# Editing a minibinder against acylphosphatase

The target is acylphosphatase from Methanomicrobiales.

Target sequence: MKRFVATARGRVQRVGYREHVYNETFERNISGYVMNLKNGEVEIVAEGSEQDLRGFINEINIIRRPIAVKSFTVRWEEATGEYADFEIIRGEIQDELFERVDCMLLQCAETMYRN

Starting binder sequence: NFEEVFEENYKKNEKDMEEFMEYIIKESKKTGLSLDEAIDKIAEDSEVFAEMDEEEKKLFLMGLKMIGKYVKKKLQ

The two are predicted to dock like this:
């Protein structure tokens, strides 16, 4: 069992990135969390097999519109076993509300942009 | 068209959109800003908007204008 602590920088907040990260744990046995930081970055802590964690990194260190990870730093650590599952840590209610509205409007824009 | 795309997404997110509109109304009353000015302030603070190319910005702003129309109808 391994653990990493990562910081994603770029277009990673208010673009559905936390949900993308969470969804990528479904086929892997990964525990930990993903969280928006006040500085606009996203923190990811994950524990699992090294194989699962390396595959996970490949799927979350991406540029896929509207998501654009411009910098992804990783620190490997000994697993603690402290997490039962993987969760999204959510912030203040109004900040979460703004993210949902921004995501909806971005989704509208993406649909029109392709057409 | 954009209005149809917006209407579909609005219905899927109706609870969140209603809460957002109530927040805009409260912010407008609290600050003395017009509804449009309150919306503009919220958008100004968005890193999503700041990172967009000009065509995406145009479409995003069309969405904000739709929200403004809904807020004004809600107050009538």
């Amino acid at each position: 069992m391994k653990r990493f602590v990562a910081t994603a920088r770029g277009r990673v907040q208010r673009v559905g990135y936390r949900e993308h990260v969470y969804n990528e744990t479904f086929e892997r046995n990964i525990s930990g969390y993903v969280m928006n930081l006040k500085n606009g970055e996203v923190e990811i802590v994950a524990e699992g097999s090294e194989q699962d964690l390396r595959g996970f990194i490949n799927e979350i260190n991406i540029i896929r519109r509207p998501i654009a990870v411009k910098s992804f730093t990783v620190r490997w650590e000994e697993a603690t076993g402290e997490y039962a599952d993987f969760e999204i840590i959510r912030g203040e209610i109004q900040d979460e509300l703004f993210e949902r509205v921004d995501c909806m409007l971005l989704q509208c824009a993406e649909t029109m942009y392709r057409n | 068209n954009f209005e149809e795309v917006f209407e579909e997404n609005y219905k899927k997110n109706e609870k969140d959109m209603e809460e957002f509109m109530e927040y805009i109304i409260k912010e407008s009353k609290k600050t003395g800003l017009s509804l449009d000015e309150a919306i503009d302030k919220i958008a100004e603070d968005s890193e999503v908007f700041a990172e967009m190319d000009e065509e995406e910005k145009k479409l995003f702003l069309m969405g904000l204008k739709m929200i403004g129309k809904y807020v004004k109808k809600k107050l009538q």

Every structure and every change in binding described here comes from prediction, not measurement.

## Glu56→Lys

Problem: What happens when Glu56→Lys reverses a charge in helix 4 of the starting binder?

Solution: The variant ranks worse, so the starting design remains the running best. Glu56 forms salt bridges with the target's Arg11 and Arg65, whereas the lysine variant cannot be placed reliably on the target. A positive side chain probably turns attraction to these arginines into repulsion.

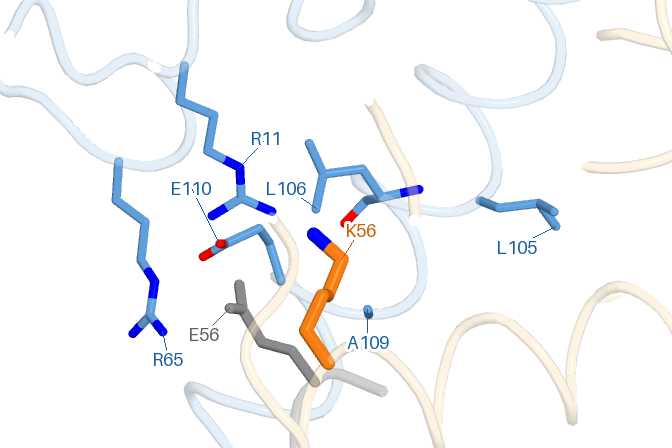
Glu56→Lys is overlaid on the earlier pose, with the old side chain gray, the new one orange, and target residues, including Arg11 and Arg65, blue. These views use one predicted model apiece and draw its polar contacts as dashes; the text counts only contacts that most of the models share.

## Glu19→Ile + Asp53→Leu

Problem: How does the binder fare with Glu19→Ile + Asp53→Leu, which make acidic positions in helix 1 and a loop hydrophobic?

Solution: The pair is predicted to be tolerated, but brings no gain and is not kept. Ile19 rests against the target's Leu97 as glutamate did. Leu53 gives up aspartate's salt bridge to target Arg65 and hydrogen bond to target Tyr113, suggesting that these links are dispensable.

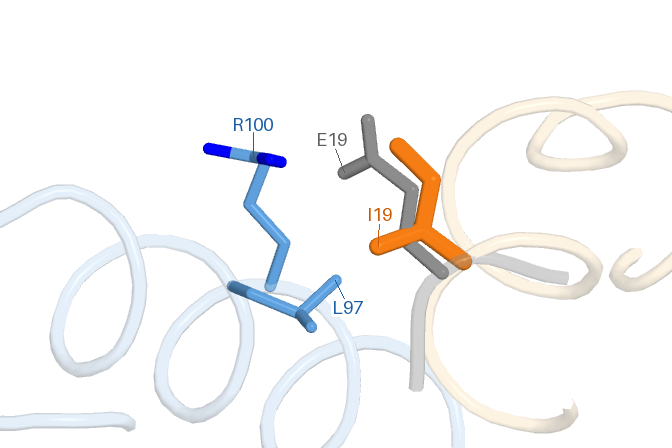
Glu19→Ile is shown beside target Leu97 and Arg100.

## Phe2→Ser + Phe6→Arg

Problem: Phe2→Ser + Phe6→Arg replaces aromatic rings in the binder's helix 1 with polar groups. What follows?

Solution: The edits are computed to be unfavorable and are dropped. In the running best, Phe2 lies against target Cys108 and Met112, and Phe6 against target Met104 and Leu105. The variant has no dependable binding arrangement, plausibly because polar groups cover this nonpolar surface poorly.

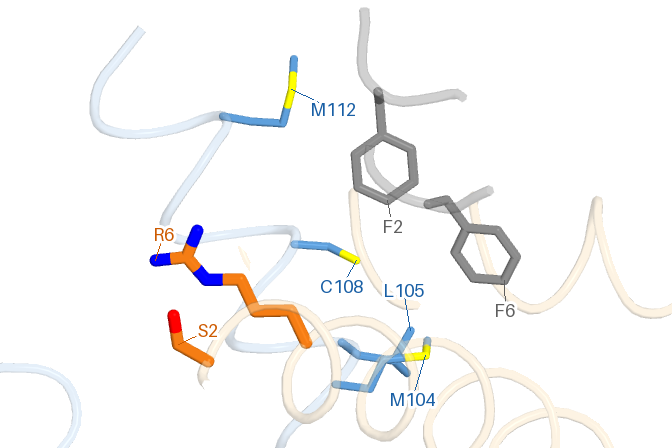
Phe2→Ser + Phe6→Arg is superimposed on the earlier pose, near target Met104, Leu105, Cys108 and Met112.

## Met52→Gln

Problem: What does Met52→Gln do in a binder loop?

Solution: The ranking hardly moves, and the running best stands. Both side chains only graze target Arg11 and Leu106, so the added polarity probably has little to disturb. A new contact between binder Val48 and target Leu106 brings no evident benefit.

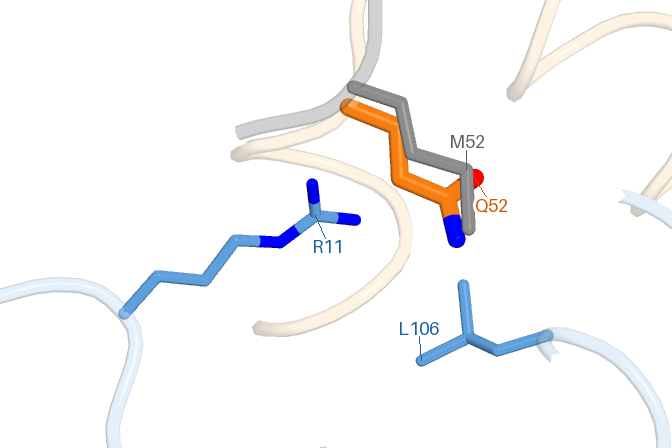
Met52→Gln appears with target Arg11 and Leu106.

## Phe6→Arg + Asp16→Thr

Problem: How does Phe6→Arg + Asp16→Thr, both in the binder's helix 1, compare with the running best?

Solution: This combination is expected to hurt and is set aside. It removes the ring that meets target Met104 and Leu105, along with an aspartate that touches target Leu97 and forms a salt bridge with target Arg100. No trustworthy model of the complex emerges, and either loss could be responsible.

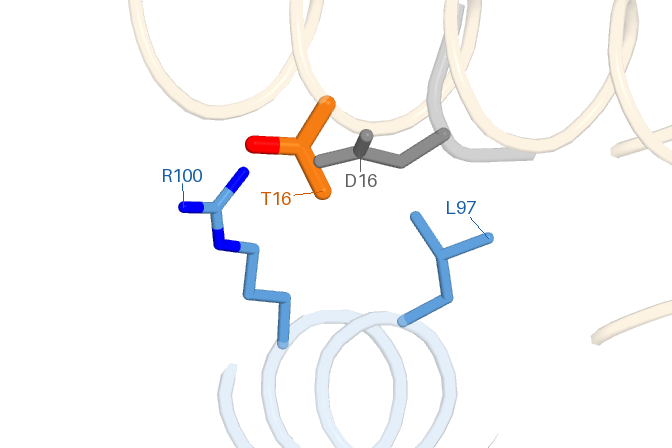
Asp16→Thr is drawn with target Leu97 and Arg100.

## Phe6→Val

Problem: Phe6→Val keeps this binder position hydrophobic but makes it smaller. What is the effect?

Solution: The edit is predicted to be damaging, so phenylalanine stays. The variant's placement on the target is uncertain, but this single edit shows that hydrophobicity alone is not enough here. Valine may be too short to reach target Met104 and Leu105, and its branching also suits helices less well.

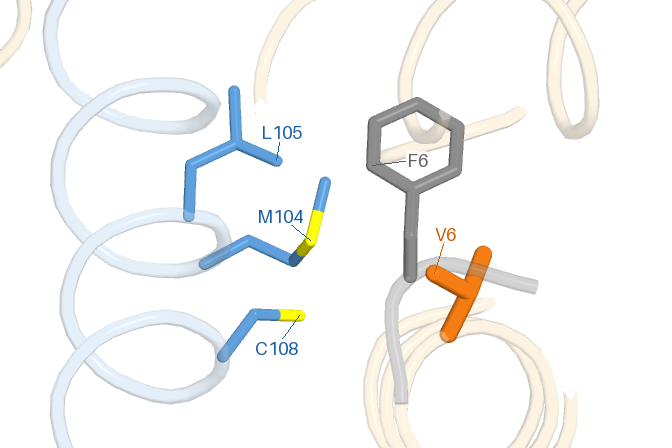
Phe6→Val is shown near target Met104, Leu105 and Cys108.

## Ser46→Asn

Problem: What comes of Ser46→Asn, which trades a hydroxyl for an amide in a binder loop?

Solution: The variant ranks far better and becomes the running best. Serine only brushes target Arg14 and Asp102, while asparagine forms a hydrogen bond to Asp102. Its longer reach to that carboxylate probably explains the gain. Elsewhere, binder Phe60 picks up target Leu106, and binder Phe20 loses target Leu97.

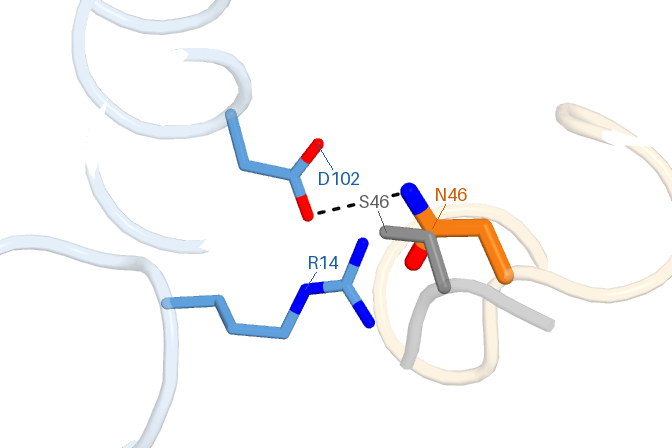
Ser46→Asn appears beside target Arg14 and Asp102.

## Phe2→Tyr + Val48→Leu

Problem: Phe2→Tyr + Val48→Leu enlarges side chains in the binder's helices 1 and 3. How does it rank?

Solution: It ranks better, and both edits join Asn46 in the running best. Tyr2 keeps the ring's contacts with target Cys108 and Met112. Where Val48 met only target Arg14, Leu48 also reaches Arg11, Val15 and Asp102. That wider coverage is the likelier cause, although neither edit is tested alone. The gain comes despite binder Met52 losing contact with target Leu106 and binder Asp53 losing its hydrogen bond to target Tyr113.

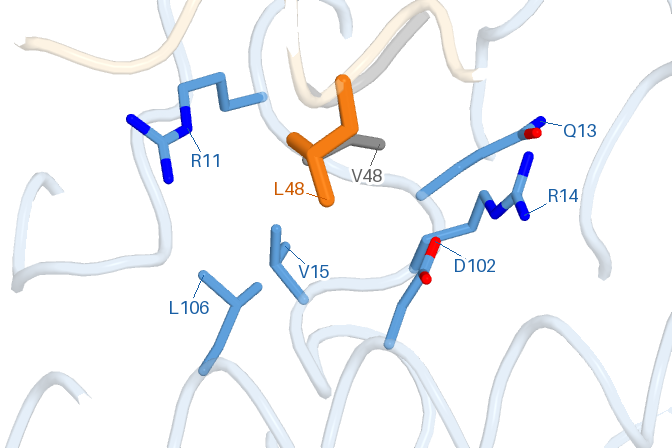
Val48→Leu is shown among target residues including Arg11, Arg14, Val15 and Asp102.

## Phe49→Tyr

Problem: What is the result of adding a hydroxyl to the binder's helix 3 with Phe49→Tyr?

Solution: The edit is computed to be neutral and is not adopted. Neither ring makes lasting contact with the target, so the hydroxyl apparently has no partner there.

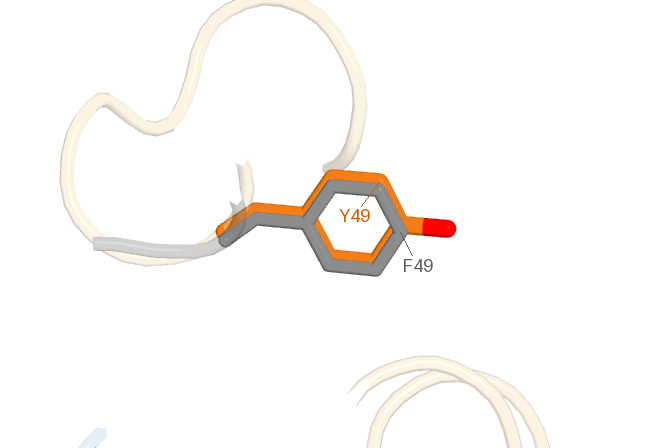
Phe49→Tyr is shown with no target residue near enough to draw.

## Asn9→Met + Met17→Leu

Problem: How does the design respond to Asn9→Met + Met17→Leu in its helix 1?

Solution: The variant ranks about level with the running best, which is retained. Met9 touches target Met104 and Cys108 just as asparagine did, while Leu17 keeps target Met104 but loses Val101. That same Met104 gains binder Asp16 as a neighbor and loses binder Phe6, so the packing seems rearranged without being improved.

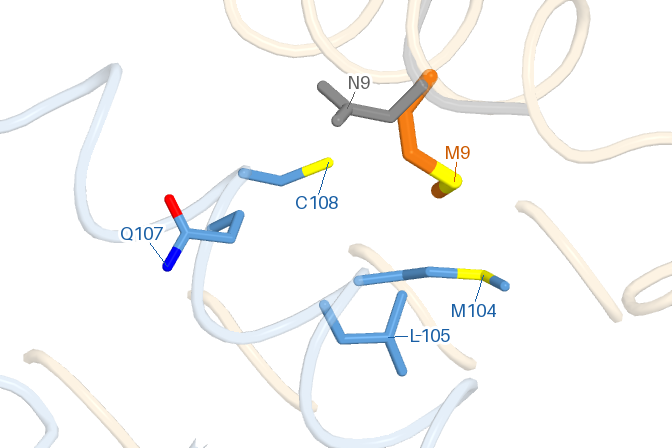
Asn9→Met is drawn with target Met104, Leu105, Gln107 and Cys108.

## Asn1→Leu + Asn9→Phe + Asn13→Asp

Problem: What happens with Asn1→Leu + Asn9→Phe + Asn13→Asp, at the binder's N terminus and along helix 1?

Solution: Together they are computed to be unfavorable, and none is kept. Leu1 settles more fully against target Met112, Phe9 adds target Gln107 to that position's contacts, and binder Asp53 regains its hydrogen bond to target Tyr113. Asp13, however, keeps little of asparagine's contact with target Met104. A charge beside that nonpolar residue may outweigh the gains, though the edits' effects cannot be separated.

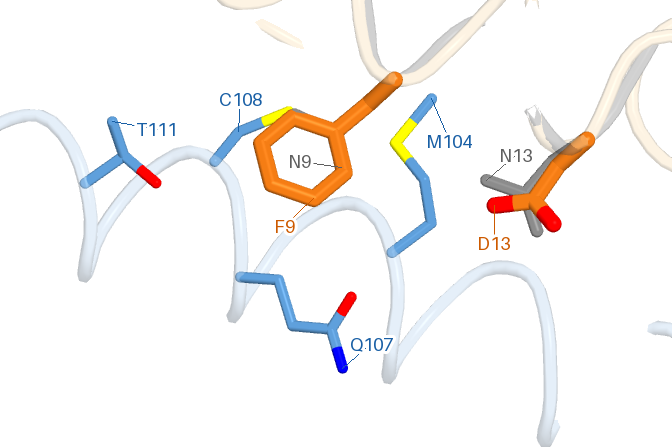
Asn9→Phe + Asn13→Asp appears with target Met104, Gln107, Cys108 and Thr111.

## Lys12→Glu + Met21→Ala + Glu51→Met

Problem: Where does Lys12→Glu + Met21→Ala + Glu51→Met, spanning the binder's helices 1 and 3, leave the design?

Solution: The set is predicted to be tolerated without benefit, so the running best is unchanged. Binder positions 12 and 21 have no consistent target partner before or after. Met51 lies against target Arg11, which Glu51 scarcely reaches in the running best, but this closer contact does not lift the combination.

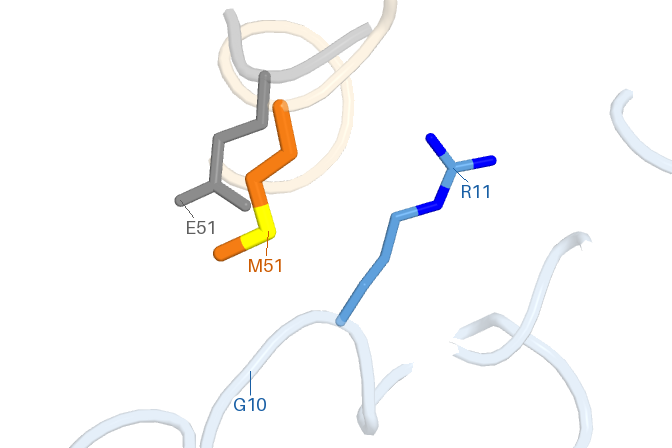
Glu51→Met is shown beside target Gly10 and Arg11.

## Asn9→Tyr

Problem: Asn9→Tyr puts a large ring with a hydroxyl in the binder's helix 1. What is the outcome?

Solution: It is expected neither to help nor to hurt, and Asn9 stays. Tyrosine retains target Met104 and Cys108, adds contact with Gln107, and forms hydrogen bonds to the target's Gln107 backbone and Thr111. Binder Phe6 also gains target Cys108. These richer contacts do not explain the unchanged ranking.

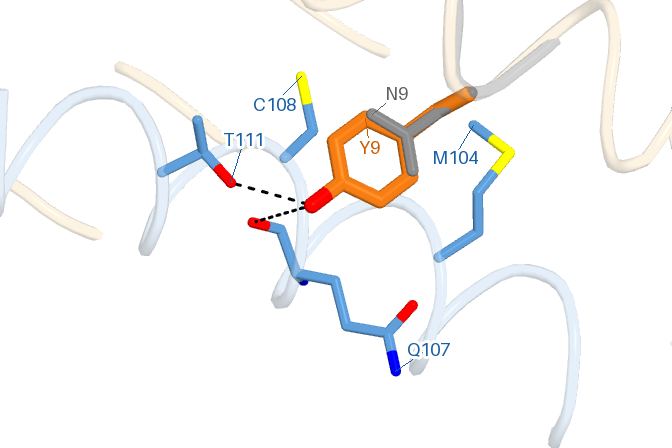
Asn9→Tyr is drawn near target Met104, Gln107, Cys108 and Thr111.

## Tyr2→Asn + Val5→Glu + Leu48→Lys

Problem: What follows when Tyr2→Asn + Val5→Glu + Leu48→Lys makes the binder's helices 1 and 3 more polar?

Solution: The variant ranks far worse and is discarded. In the running best, Tyr2 and Val5 cover target Cys108 and Met112, with Val5 also meeting Thr111, while Leu48 nestles among target Arg11, Arg14, Val15 and Asp102. The variant yields no convincing bound structure. Lost nonpolar packing and a lysine facing arginines are both plausible causes.

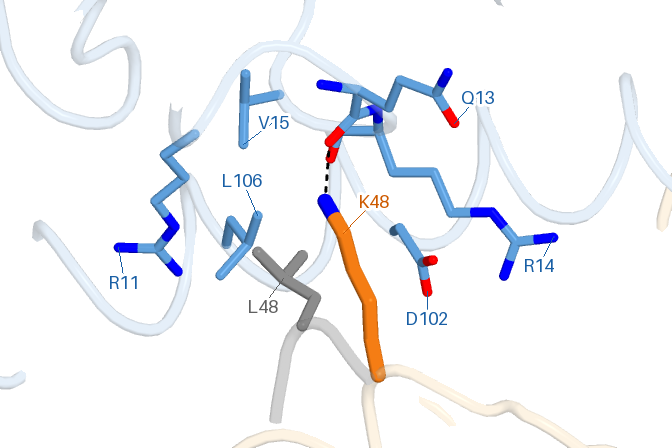
Leu48→Lys appears among target residues including Arg11, Arg14, Val15 and Asp102.

## Phe6→Trp + Asn46→Lys + Leu59→Met

Problem: How does the binder fare with Phe6→Trp + Asn46→Lys + Leu59→Met, in helix 1, a loop and helix 4?

Solution: These edits are predicted to be damaging and are left behind. Trp6 keeps target Met104 but loses Leu105, Lys46 forfeits the hydrogen bond to target Asp102, and Met59 preserves leucine's contacts with target Ala109 and Met112. The losses at binder positions 6 and 46 are the likeliest causes. Among other shifts, binder Asp45 gains a salt bridge to target Arg14, which does not rescue the variant.

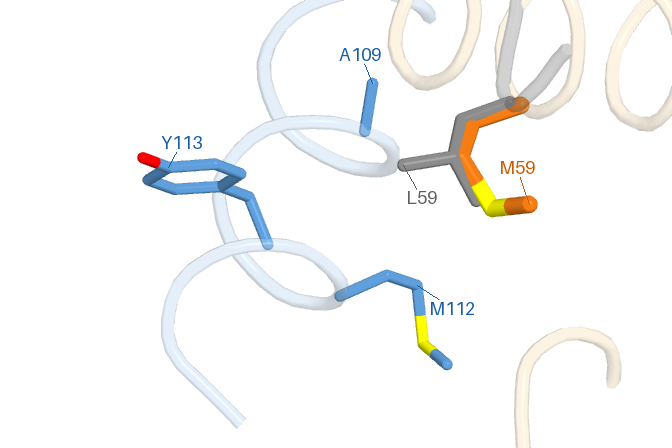
Leu59→Met is shown with target Ala109, Met112 and Tyr113.

## Glu22→Asp + Glu47→Pro + Glu51→Met

Problem: Glu22→Asp + Glu47→Pro + Glu51→Met replaces glutamates in the binder's helices 1 and 3. What is the effect?

Solution: The combination is predicted to be advantageous and becomes the running best. Position 22 remains out of steady contact, while Pro47 skims target Arg14 where glutamate had no regular partner. Met51 turns a glancing contact with target Arg11 into packing against both Gly10 and Arg11. Since Met51 brought no gain in an earlier combination, it cannot simply take the credit. Proline may steady the start of helix 3, but no variant isolates it.

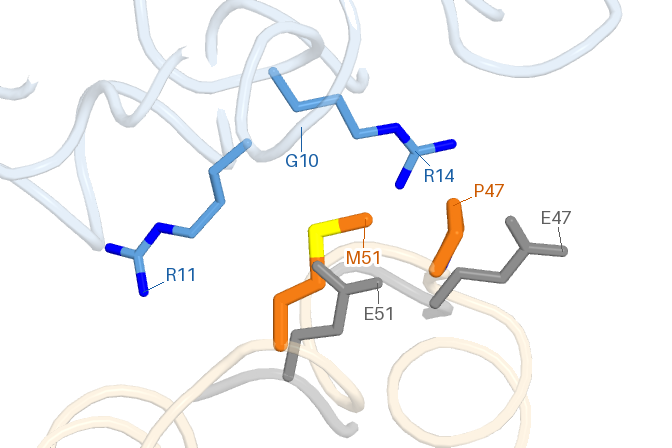
Glu47→Pro + Glu51→Met appears beside target Gly10, Arg11 and Arg14.

## Asn1→Ser + Asp45→Glu

Problem: What does Asn1→Ser + Asp45→Glu do at the binder's N terminus and in helix 2?

Solution: The ranking is essentially unchanged, and neither edit is carried forward. Position 1 stays at the fringe of target Met112, and neither acid at position 45 holds a target contact, which probably leaves little to alter.

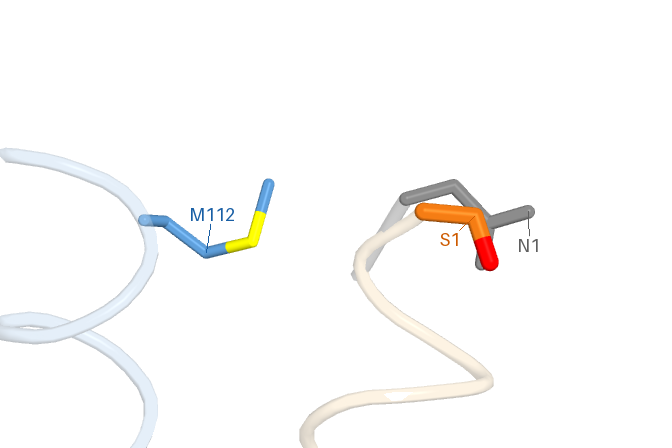
Asn1→Ser is drawn with target Met112.

## Glu14→Leu

Problem: How does Glu14→Leu, removing a charge from the binder's helix 1, affect the design?

Solution: It is predicted to be tolerated but does not displace the running best. Neither side chain engages the target steadily. Binder Phe6 loses contact with target Leu105 at no evident cost, so that loss alone probably does not explain the earlier Trp6 variant's result.

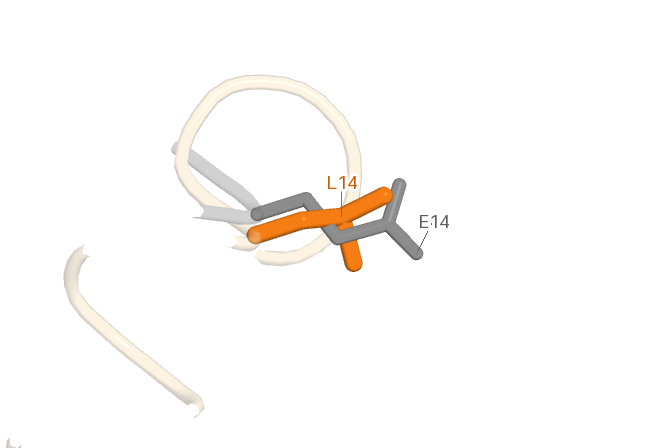
Glu14→Leu is shown with no target residue within drawing distance.

## The final design

The overall best carries Phe2→Tyr + Glu22→Asp + Ser46→Asn + Glu47→Pro + Val48→Leu + Glu51→Met. It ranks far better than the start, and its interface is predicted with confidence.

Final binder sequence: NYEEVFEENYKKNEKDMEEFMDYIIKESKKTGLSLDEAIDKIAEDNPLFAMMDEEEKKLFLMGLKMIGKYVKKKLQ

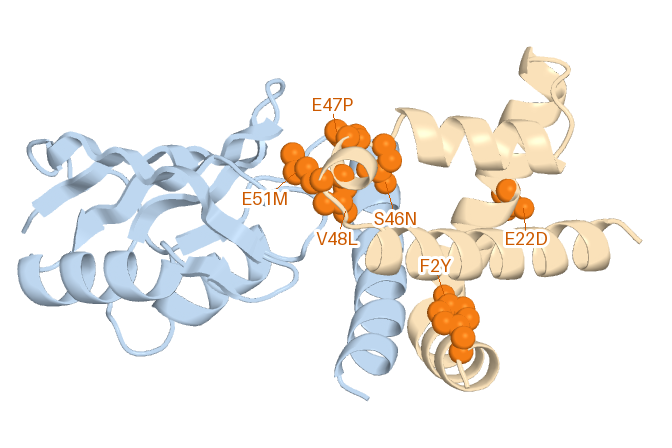
The whole final complex has the target in pale blue, the binder in pale orange, and side chains that differ from the start as orange spheres.

## What this target wants from a binder

The predictions favor nonpolar coverage of the target's helical surface from Leu97 to Met112. On the binder, that means an aromatic ring at position 2 and valine at 5 against target Cys108 and Met112, with phenylalanine at 6 against target Met104 and Leu105. Binder Phe20, Tyr23, Leu59, Phe60, Leu64 and Ile67 extend this coverage, though none is tested individually.

Around the target's arginine-bearing loops, the predictions favor well-placed polar partners. Binder Glu56 pairs with target Arg11 and Arg65, and binder Asn46, the clearest single gain, hydrogen-bonds to target Asp102 and, in the final design, Arg14. Nearby, the binder's nonpolar Pro47, Leu48 and Met51 belong to favorable combinations.

The predictions argue against a positive charge at binder position 56 or shrinking Phe6 to valine. Combined edits also caution against lysine at 46 and strongly polar or charged replacements at 2, 5, 6 and 48. Extra contacts at position 9, and most edits away from the interface, are expected to add little.